Biochemist: The target is the ribosomal silencing factor RsfS: MQERIERIIKILDAKKAEAIEAIDMSGREYIAKCVIIATTMGERHAYSLTDDLKEGLKDEGEQFLGIESSGDWVVIDLGDILIHLMSAQYRAKYNIEEFLSKLKEVKA

The starting nanobody is: QLQLVESGGGLVQAGGSMRLSCAASGTLIFIYMGWHRQAPGKQRELVAKIIVGGPDYDDSVKGRFTISRDNTKNTVYLQMNSLKVEDTAVYYCAASKGHGPGDAYWGQGTQVTVSS

Backbone model:
Amino acid sequence: MQERIERIIKILDAKKAEAIEAIDMSGREYIAKCVIIATTMGERHAYSLTDDLKEGLKDEGEQFLGIESSGDWVVIDLGDILIHLMSAQYRAKYNIEEFLSKLKEVKA
Amino acid sequence: QLQLVESGGGLVQAGGSMRLSCAASGTLIFIYMGWHRQAPGKQRELVAKIIVGGPDYDDSVKGRFTISRDNTKNTVYLQMNSLKVEDTAVYYCAASKGHGPGDAYWGQGTQVTVSS
């Protein structure tokens, strides 16, 4: 897991994604074990990053189960890792980080 | 195994109100939950969705329908007010890992019939 996360972050950083955050969800009732969120410069950059991830991870055993894109927001499903590529505007509007942080507070 | 179960449908007179519920089995929480509907002879269409950043509605239901979710119960609701005969359809719940219904899990649907 950690090596996979670091590999993804390295690709995104090398290709000028900003504010890259990896959120550990492994101890929580969420559909993924890790969520990676990165800020893009817009739609064209998000699609370029998607292509870069496909190429950089193609020989690492990653399976791209789904890619959902709508303008400035791309979600890439690797199974236990979800990657969100979002413009700054969309990232601020939806605030995925805050949503996920509230889920980790489930106690008996 | 994930299951989505809709409830709350039925027969209602035009101008009336109805509330639909959709419960996901298990404890898995989704970023996207939404309501779609399919009238006879028509394609399934989005009615309302709720993503972490809040709700979004089809123009035909704005001001009349309200979507909400309860993450502690993994349940999404659709409050339908000022119902019209054209709202008659089977209403389907969807949940997705992404921000849209692309690879969504779907419920079996609940019939809503609005009579004049």
């Amino acid at each position: 897991m950690q090596e996979r996360i670091e590999r993804i972050i390295k690709i995104l950083d090398a290709k000028k994604a900003e504010a890259i955050e990896a959120i550990d969800m492994s101890g929580r009732e969420y559909i993924a074990k890790c969520v990676i969120i990165a800020t893009t410069m817009g739609e064209r950059h998000a699609y370029s990053l998607t292509d870069d991830l496909k190429e950089g991870l193609k020989d690492e055993g990653e399976q791209f189960l789904g890619i959902e894109s709508s303008g400035d927001w791309v979600v890439i499903d690797l199974g236990d890792i979800l990657i969100h590529l979002m413009s700054a505007q969309y990232r601020a509007k939806y605030n995925i980080e805050e949503f996920l942080s509230k889920l980790k507070e489930v106690k008996a | 195994q994930l299951q989505l179960v809709e409830s709350g449908g039925g027969l209602v007179q035009a101008g009336g109100s109805m509330r639909l519920s959709c419960a996901a089995s298990g404890t898995l929480i989704f970023i996207y939950m939404g309501w779609h509907r399919q009238a006879p002879g028509k394609q399934r269409e989005l009615v309302a969705k709720i993503i972490v950043g809040g709700p979004d509605y089809d123009d035909s239901v704005k001001g009349r329908f309200t979507i909400s979710r309860d993450n502690t119960k993994n349940t999404v609701y659709l409050q339908m007010n000022s119902l019209k005969v054209e709202d008659t359809a089977v209403y389907y719940c969807a949940a997705s890992k992404g921000h849209g219904p692309g690879d969504a899990y779907w419920g079996q649907g609940t019939q809503v019939t609005v009579s004049s």

Structural biologist: Every structure and every verdict on binding here comes from computation, not measurement.

Biochemist: The first trial changes binder Lys97 to Phe. The lysine touches target Ile31 and Leu82 and forms a salt bridge with Asp77. Is the variant predicted to strengthen or weaken binding?

Structural biologist: Predicted to weaken it. No reliable pose emerges, but a neutral ring cannot pair with Asp77, which may explain the drop. The starting design remains the template, our best so far.

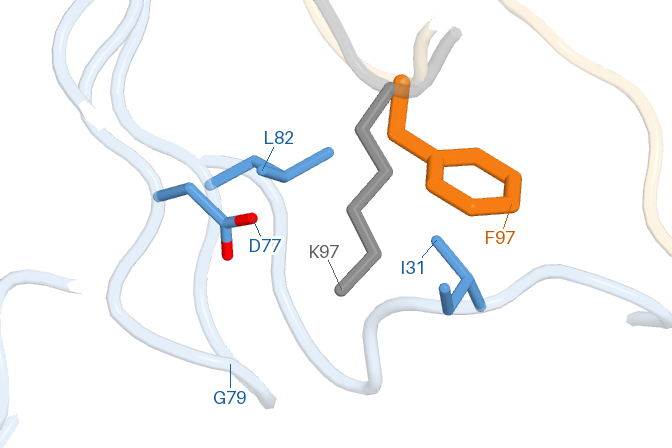
Lys97 to Phe, with the old side chain gray, the new one orange, and target Ile31, Asp77 and Leu82 blue. Each close-up shows one of several predicted models, with close polar atoms joined by dashes; some don't hold up in repeat predictions, and the text doesn't count them.

Biochemist: How is binding affected by Lys97 to Trp, at that same salt bridge?

Structural biologist: Negatively, in the prediction. The placement is uncertain, but extra aromatic surface apparently cannot replace the charge.

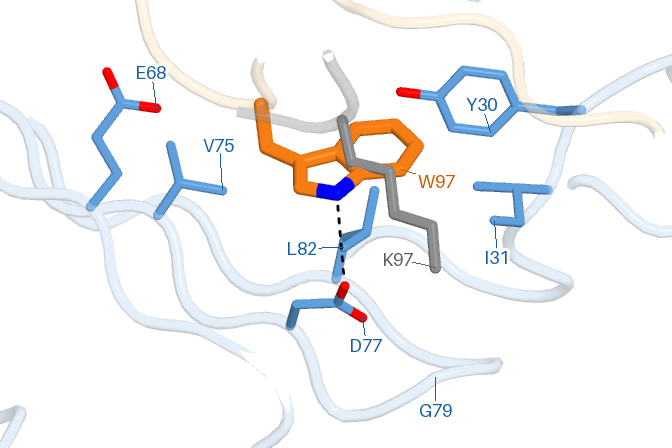
Lys97 to Trp, with target Tyr30, Ile31, Asp77 and Leu82.

Biochemist: Binder His99 lies against target Glu68, Ser70, Trp73 and Val75, hydrogen bonding to the backbones of Glu68 and Trp73. What does His99 to Trp do?

Structural biologist: It strengthens predicted binding and enters the template. Tryptophan keeps those bonds and trades target Val75 for Ser69. Binder Ile31 now reaches target Trp73, and binder Gly102 gains a backbone hydrogen bond to Glu68. The larger ring may seat its loop, CDR3, better against the target's strands.

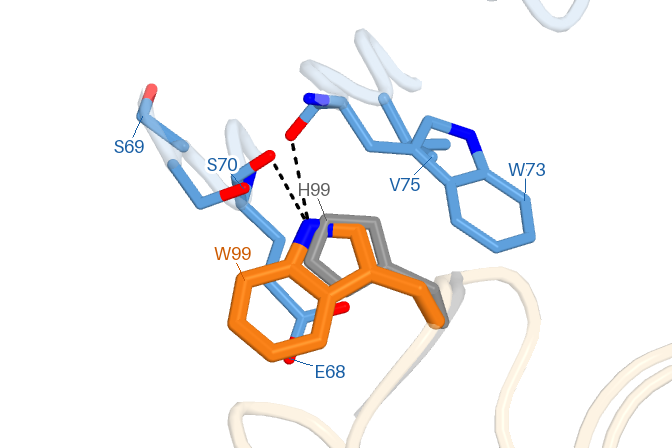
His99 to Trp, with target Glu68, Ser69, Ser70 and Trp73.

Biochemist: Is Trp99 to Lys, replacing that ring against target Glu68 through Ser70 and Trp73, expected to strengthen or weaken binding?

Structural biologist: Expected to weaken it greatly. The model settles on no dependable pose; a flexible, charged chain probably cannot cover this surface as a flat ring does.

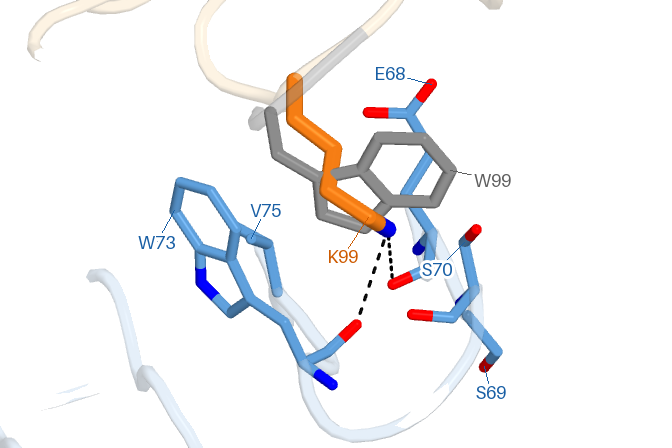
Trp99 to Lys, with target Glu68, Ser70 and Trp73.

Biochemist: Binder Thr27, in CDR1, rests on Glu29 in a target loop. How is binding affected by Thr27 to Val?

Structural biologist: Hardly at all, by prediction, so threonine stays. The similarly shaped valine still touches Glu29, suggesting the hydroxyl matters little here. Binder Lys97 loses its packing against target Asp77 but keeps the salt bridge.

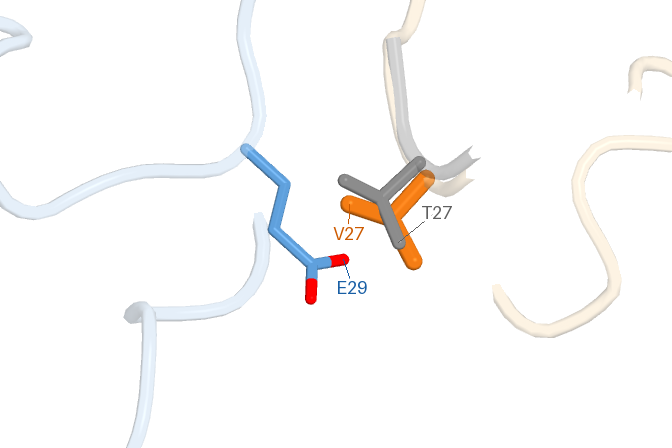
Thr27 to Val, with target Glu29.

Biochemist: What does Lys97 to Tyr do, where the lysine meets target Ile31, Asp77 and Leu82?

Structural biologist: It sharply weakens modelled binding. The new contacts are unclear, but a hydroxyl is presumably a poor stand-in for a positive charge beside Asp77.

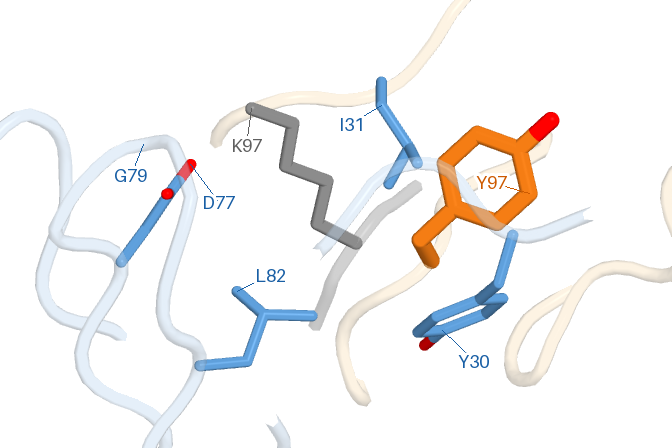
Lys97 to Tyr, with target Ile31, Asp77 and Leu82.

Biochemist: Binder Gly100 hydrogen bonds through its backbone to target Glu68. Is Gly100 to His predicted to strengthen or weaken binding?

Structural biologist: Predicted to weaken it, with no trustworthy pose. Glycine allows backbone angles that other residues resist, and CDR3 may need that freedom.

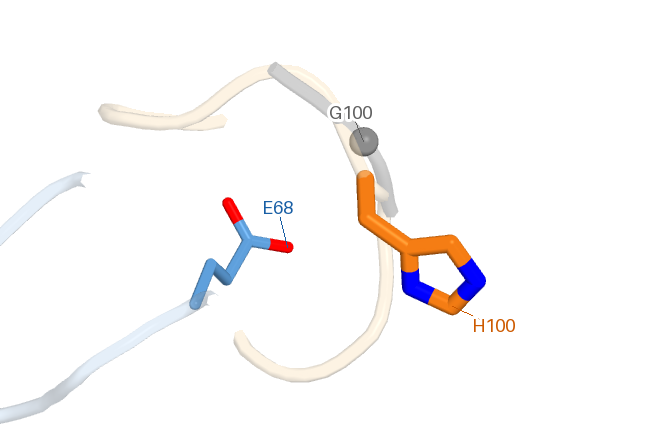
Gly100 to His, with target Glu68.

Biochemist: How is binding affected by Trp99 to Phe, given the tryptophan's bonds to the target backbone at Glu68 and Trp73?

Structural biologist: Negatively, as computed on this template. Phenylalanine keeps the packing and its own backbone bond to Glu68, and adds target Val75. However, its ring cannot donate hydrogen bonds, and binder Gly102 also loses its bond to Glu68. Those losses may outweigh the gain in this setting.

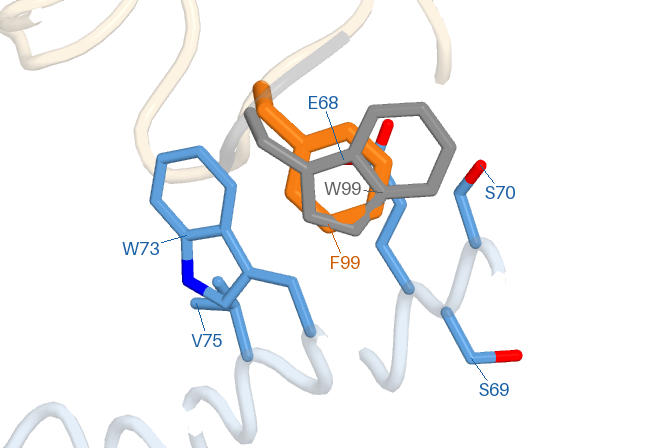
Trp99 to Phe, with target Glu68, Trp73 and Val75.

Biochemist: In the template, binder Gly102 still has that backbone bond to target Glu68. What does Gly102 to Thr do?

Structural biologist: Nothing notable; predicted binding holds steady, and glycine stays. Threonine retains the bond and adds side-chain hydrogen bonding and packing with Glu68, so extra contacts need not bring a benefit.

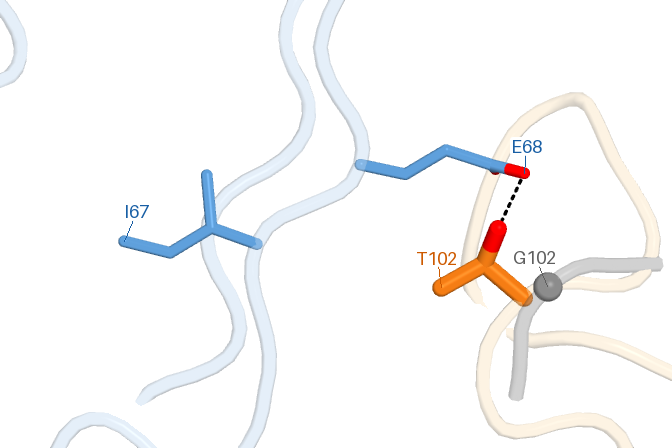
Gly102 to Thr, with target Ile67 and Glu68.

Biochemist: Binder Gly98 only grazes target Glu68 and Val75. Is Gly98 to Ser expected to strengthen or weaken binding?

Structural biologist: Expected to weaken it severely. Without a credible pose, contacts cannot explain this. Perhaps even a small side chain crowds or reshapes the loop.

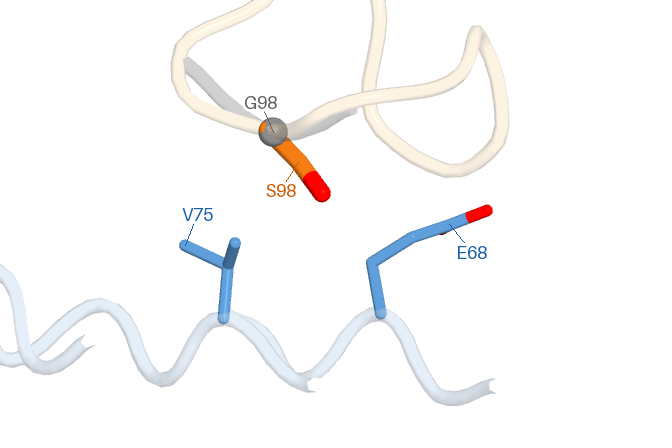
Gly98 to Ser, with target Glu68 and Val75.

Biochemist: Binder Ile29, in CDR1, leans on target Leu103. How is binding affected by Ile29 to Ser?

Structural biologist: Positively, in the prediction, and Ser29 joins the template. It touches target Tyr30 as well as Leu103, while binder Val52 gains target Tyr94. Packing is lost between binder Leu28 and target Ile31, binder Ile31 and target Tyr30, and binder Lys97 and target Asp77. The smaller residue may let the loops resettle, though these mixed changes give no clear explanation.

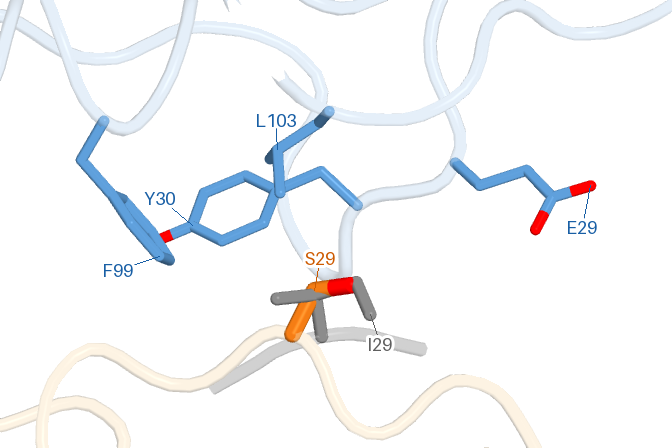
Ile29 to Ser, with target Tyr30 and Leu103.

Biochemist: On this template, binder Lys97 still touches target Ile31 and Leu82 and pairs with Asp77. What does Lys97 to Tyr do here?

Structural biologist: It greatly weakens predicted binding again and leaves the pose unresolved. The apparent need for the salt bridge persists.

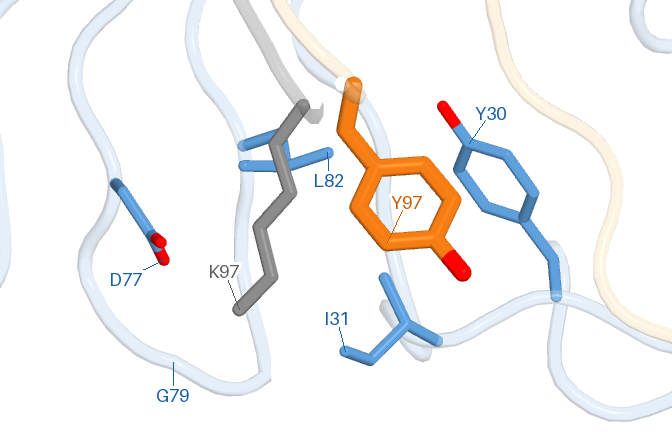
Lys97 to Tyr, with target Tyr30, Ile31, Asp77 and Leu82.

Biochemist: Binder Gly54, in CDR2, has no consistent contact with the target. Is Gly54 to Ile predicted to strengthen or weaken binding?

Structural biologist: Predicted to strengthen it, so the substitution is carried forward. Isoleucine lies against Lys93 and Tyr94 on a target helix, probably burying the lysine's hydrocarbon stretch and part of the ring. Binder Leu28 gains target Tyr30 and Ile31, and binder framework Arg69 reaches target Phe99, although binder Val52 loses touch with target Ile96.

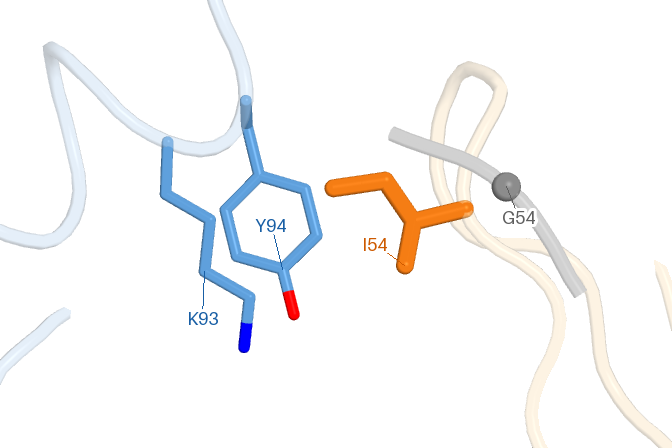
Gly54 to Ile, with target Lys93 and Tyr94.

Biochemist: With Ile54 in place, how is binding affected by Lys97 to Phe, where the lysine contacts target Ile31, Asp77 and Leu82?

Structural biologist: Negatively, according to the model. The ring sits against target Tyr30 and Ile31, giving up Asp77 and Leu82. Binder Phe30, Val52 and Arg69 also lose contacts, suggesting the lysine helps position the wider interface.

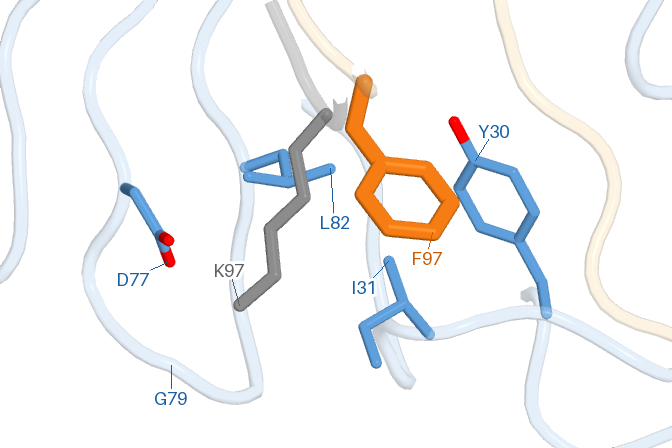
Lys97 to Phe, with target Tyr30, Ile31, Asp77 and Leu82.

Biochemist: Binder Ile51, in CDR2, nestles against target Trp73 and Tyr94. What does Ile51 to Phe do?

Structural biologist: It weakens predicted binding drastically. No convincing arrangement emerges; the rigid ring may be too bulky beside those aromatics.

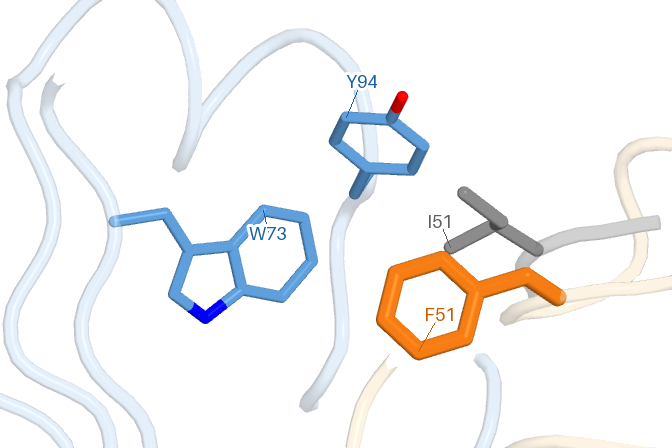
Ile51 to Phe, with target Trp73 and Tyr94.

Biochemist: Its neighbour Val52 touches target Tyr94 and Phe99. Is Val52 to Leu expected to strengthen or weaken binding?

Structural biologist: Expected to weaken it greatly. Leucine keeps both partners and adds target Ile96, so the contacts don't account for it. Possibly the shorter, beta-branched valine fits with less strain.

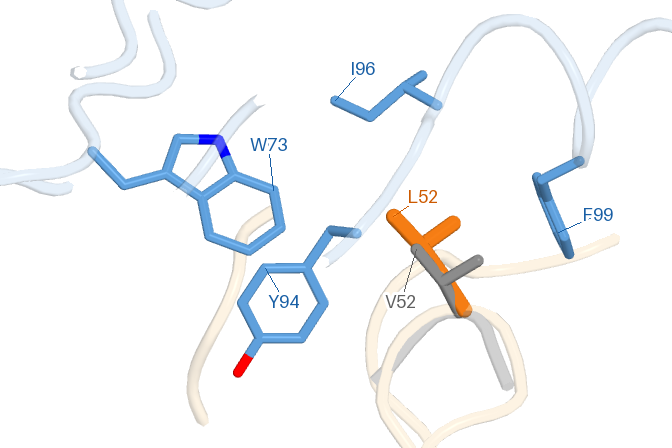
Val52 to Leu, with target Tyr94, Ile96 and Phe99.

Biochemist: Binder Trp99 still covers target Glu68 through Ser70 and Trp73, with its hydrogen bonds intact. How is binding affected by Trp99 to Phe on the current template?

Structural biologist: Positively this time, in the prediction, making it the new template. As before, phenylalanine adds target Val75 and forfeits the side-chain hydrogen bonds. Now binder framework Asn71 also meets the target's Phe99. Ser29 and Ile54 may together or singly have shifted the fit toward the smaller ring, but no variant separates their roles.

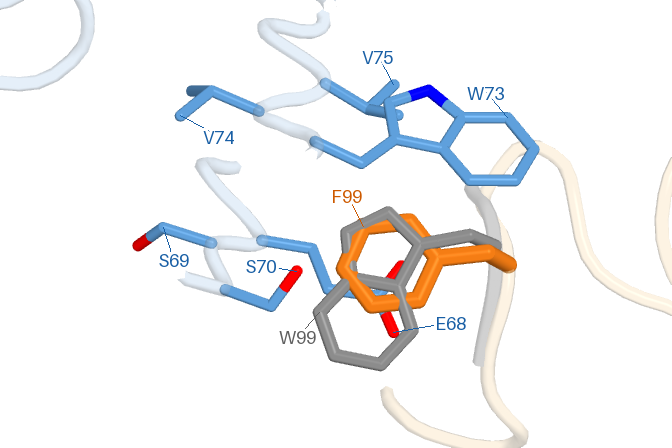
Trp99 to Phe, with target Glu68, Ser69, Ser70, Trp73 and Val75.

Biochemist: Which design is best overall?

Structural biologist: The one carrying Ile29 to Ser, Gly54 to Ile and His99 to Phe. It has a confidently modelled interface and is predicted to bind far better than the start: QLQLVESGGGLVQAGGSMRLSCAASGTLSFIYMGWHRQAPGKQRELVAKIIVGIPDYDDSVKGRFTISRDNTKNTVYLQMNSLKVEDTAVYYCAASKGFGPGDAYWGQGTQVTVSS

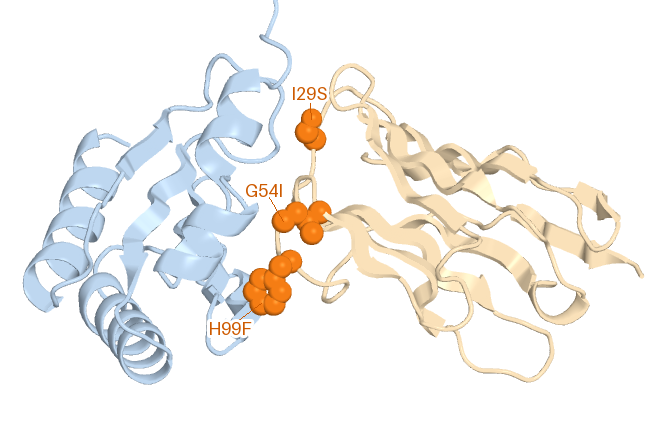
The whole complex, with the target pale blue, the binder pale orange, and binder Ser29, Ile54 and Phe99 as orange spheres.

Biochemist: What does this target want from a binder?

Structural biologist: In CDR3, the predictions favor Lys97 paired with target Asp77, glycines at 98 and 100, and an aromatic at 99 against the strand surface around target Glu68 and Trp73. Whether Trp or Phe serves better depends on the rest of the binder.

In CDR2, they favor beta-branched hydrophobic residues, Ile51, Val52 and Ile54, against target Trp73, Lys93, Tyr94 and Phe99. CDR1 covers target Glu29 through Ile31 and Leu103, with serine preferred over isoleucine at binder position 29. Binder positions 27 and 102 tolerate the substitutions tried.

The predictions argue against aromatics at 97, lysine at 99, serine at 98, histidine at 100, and extra bulk at 51 or 52.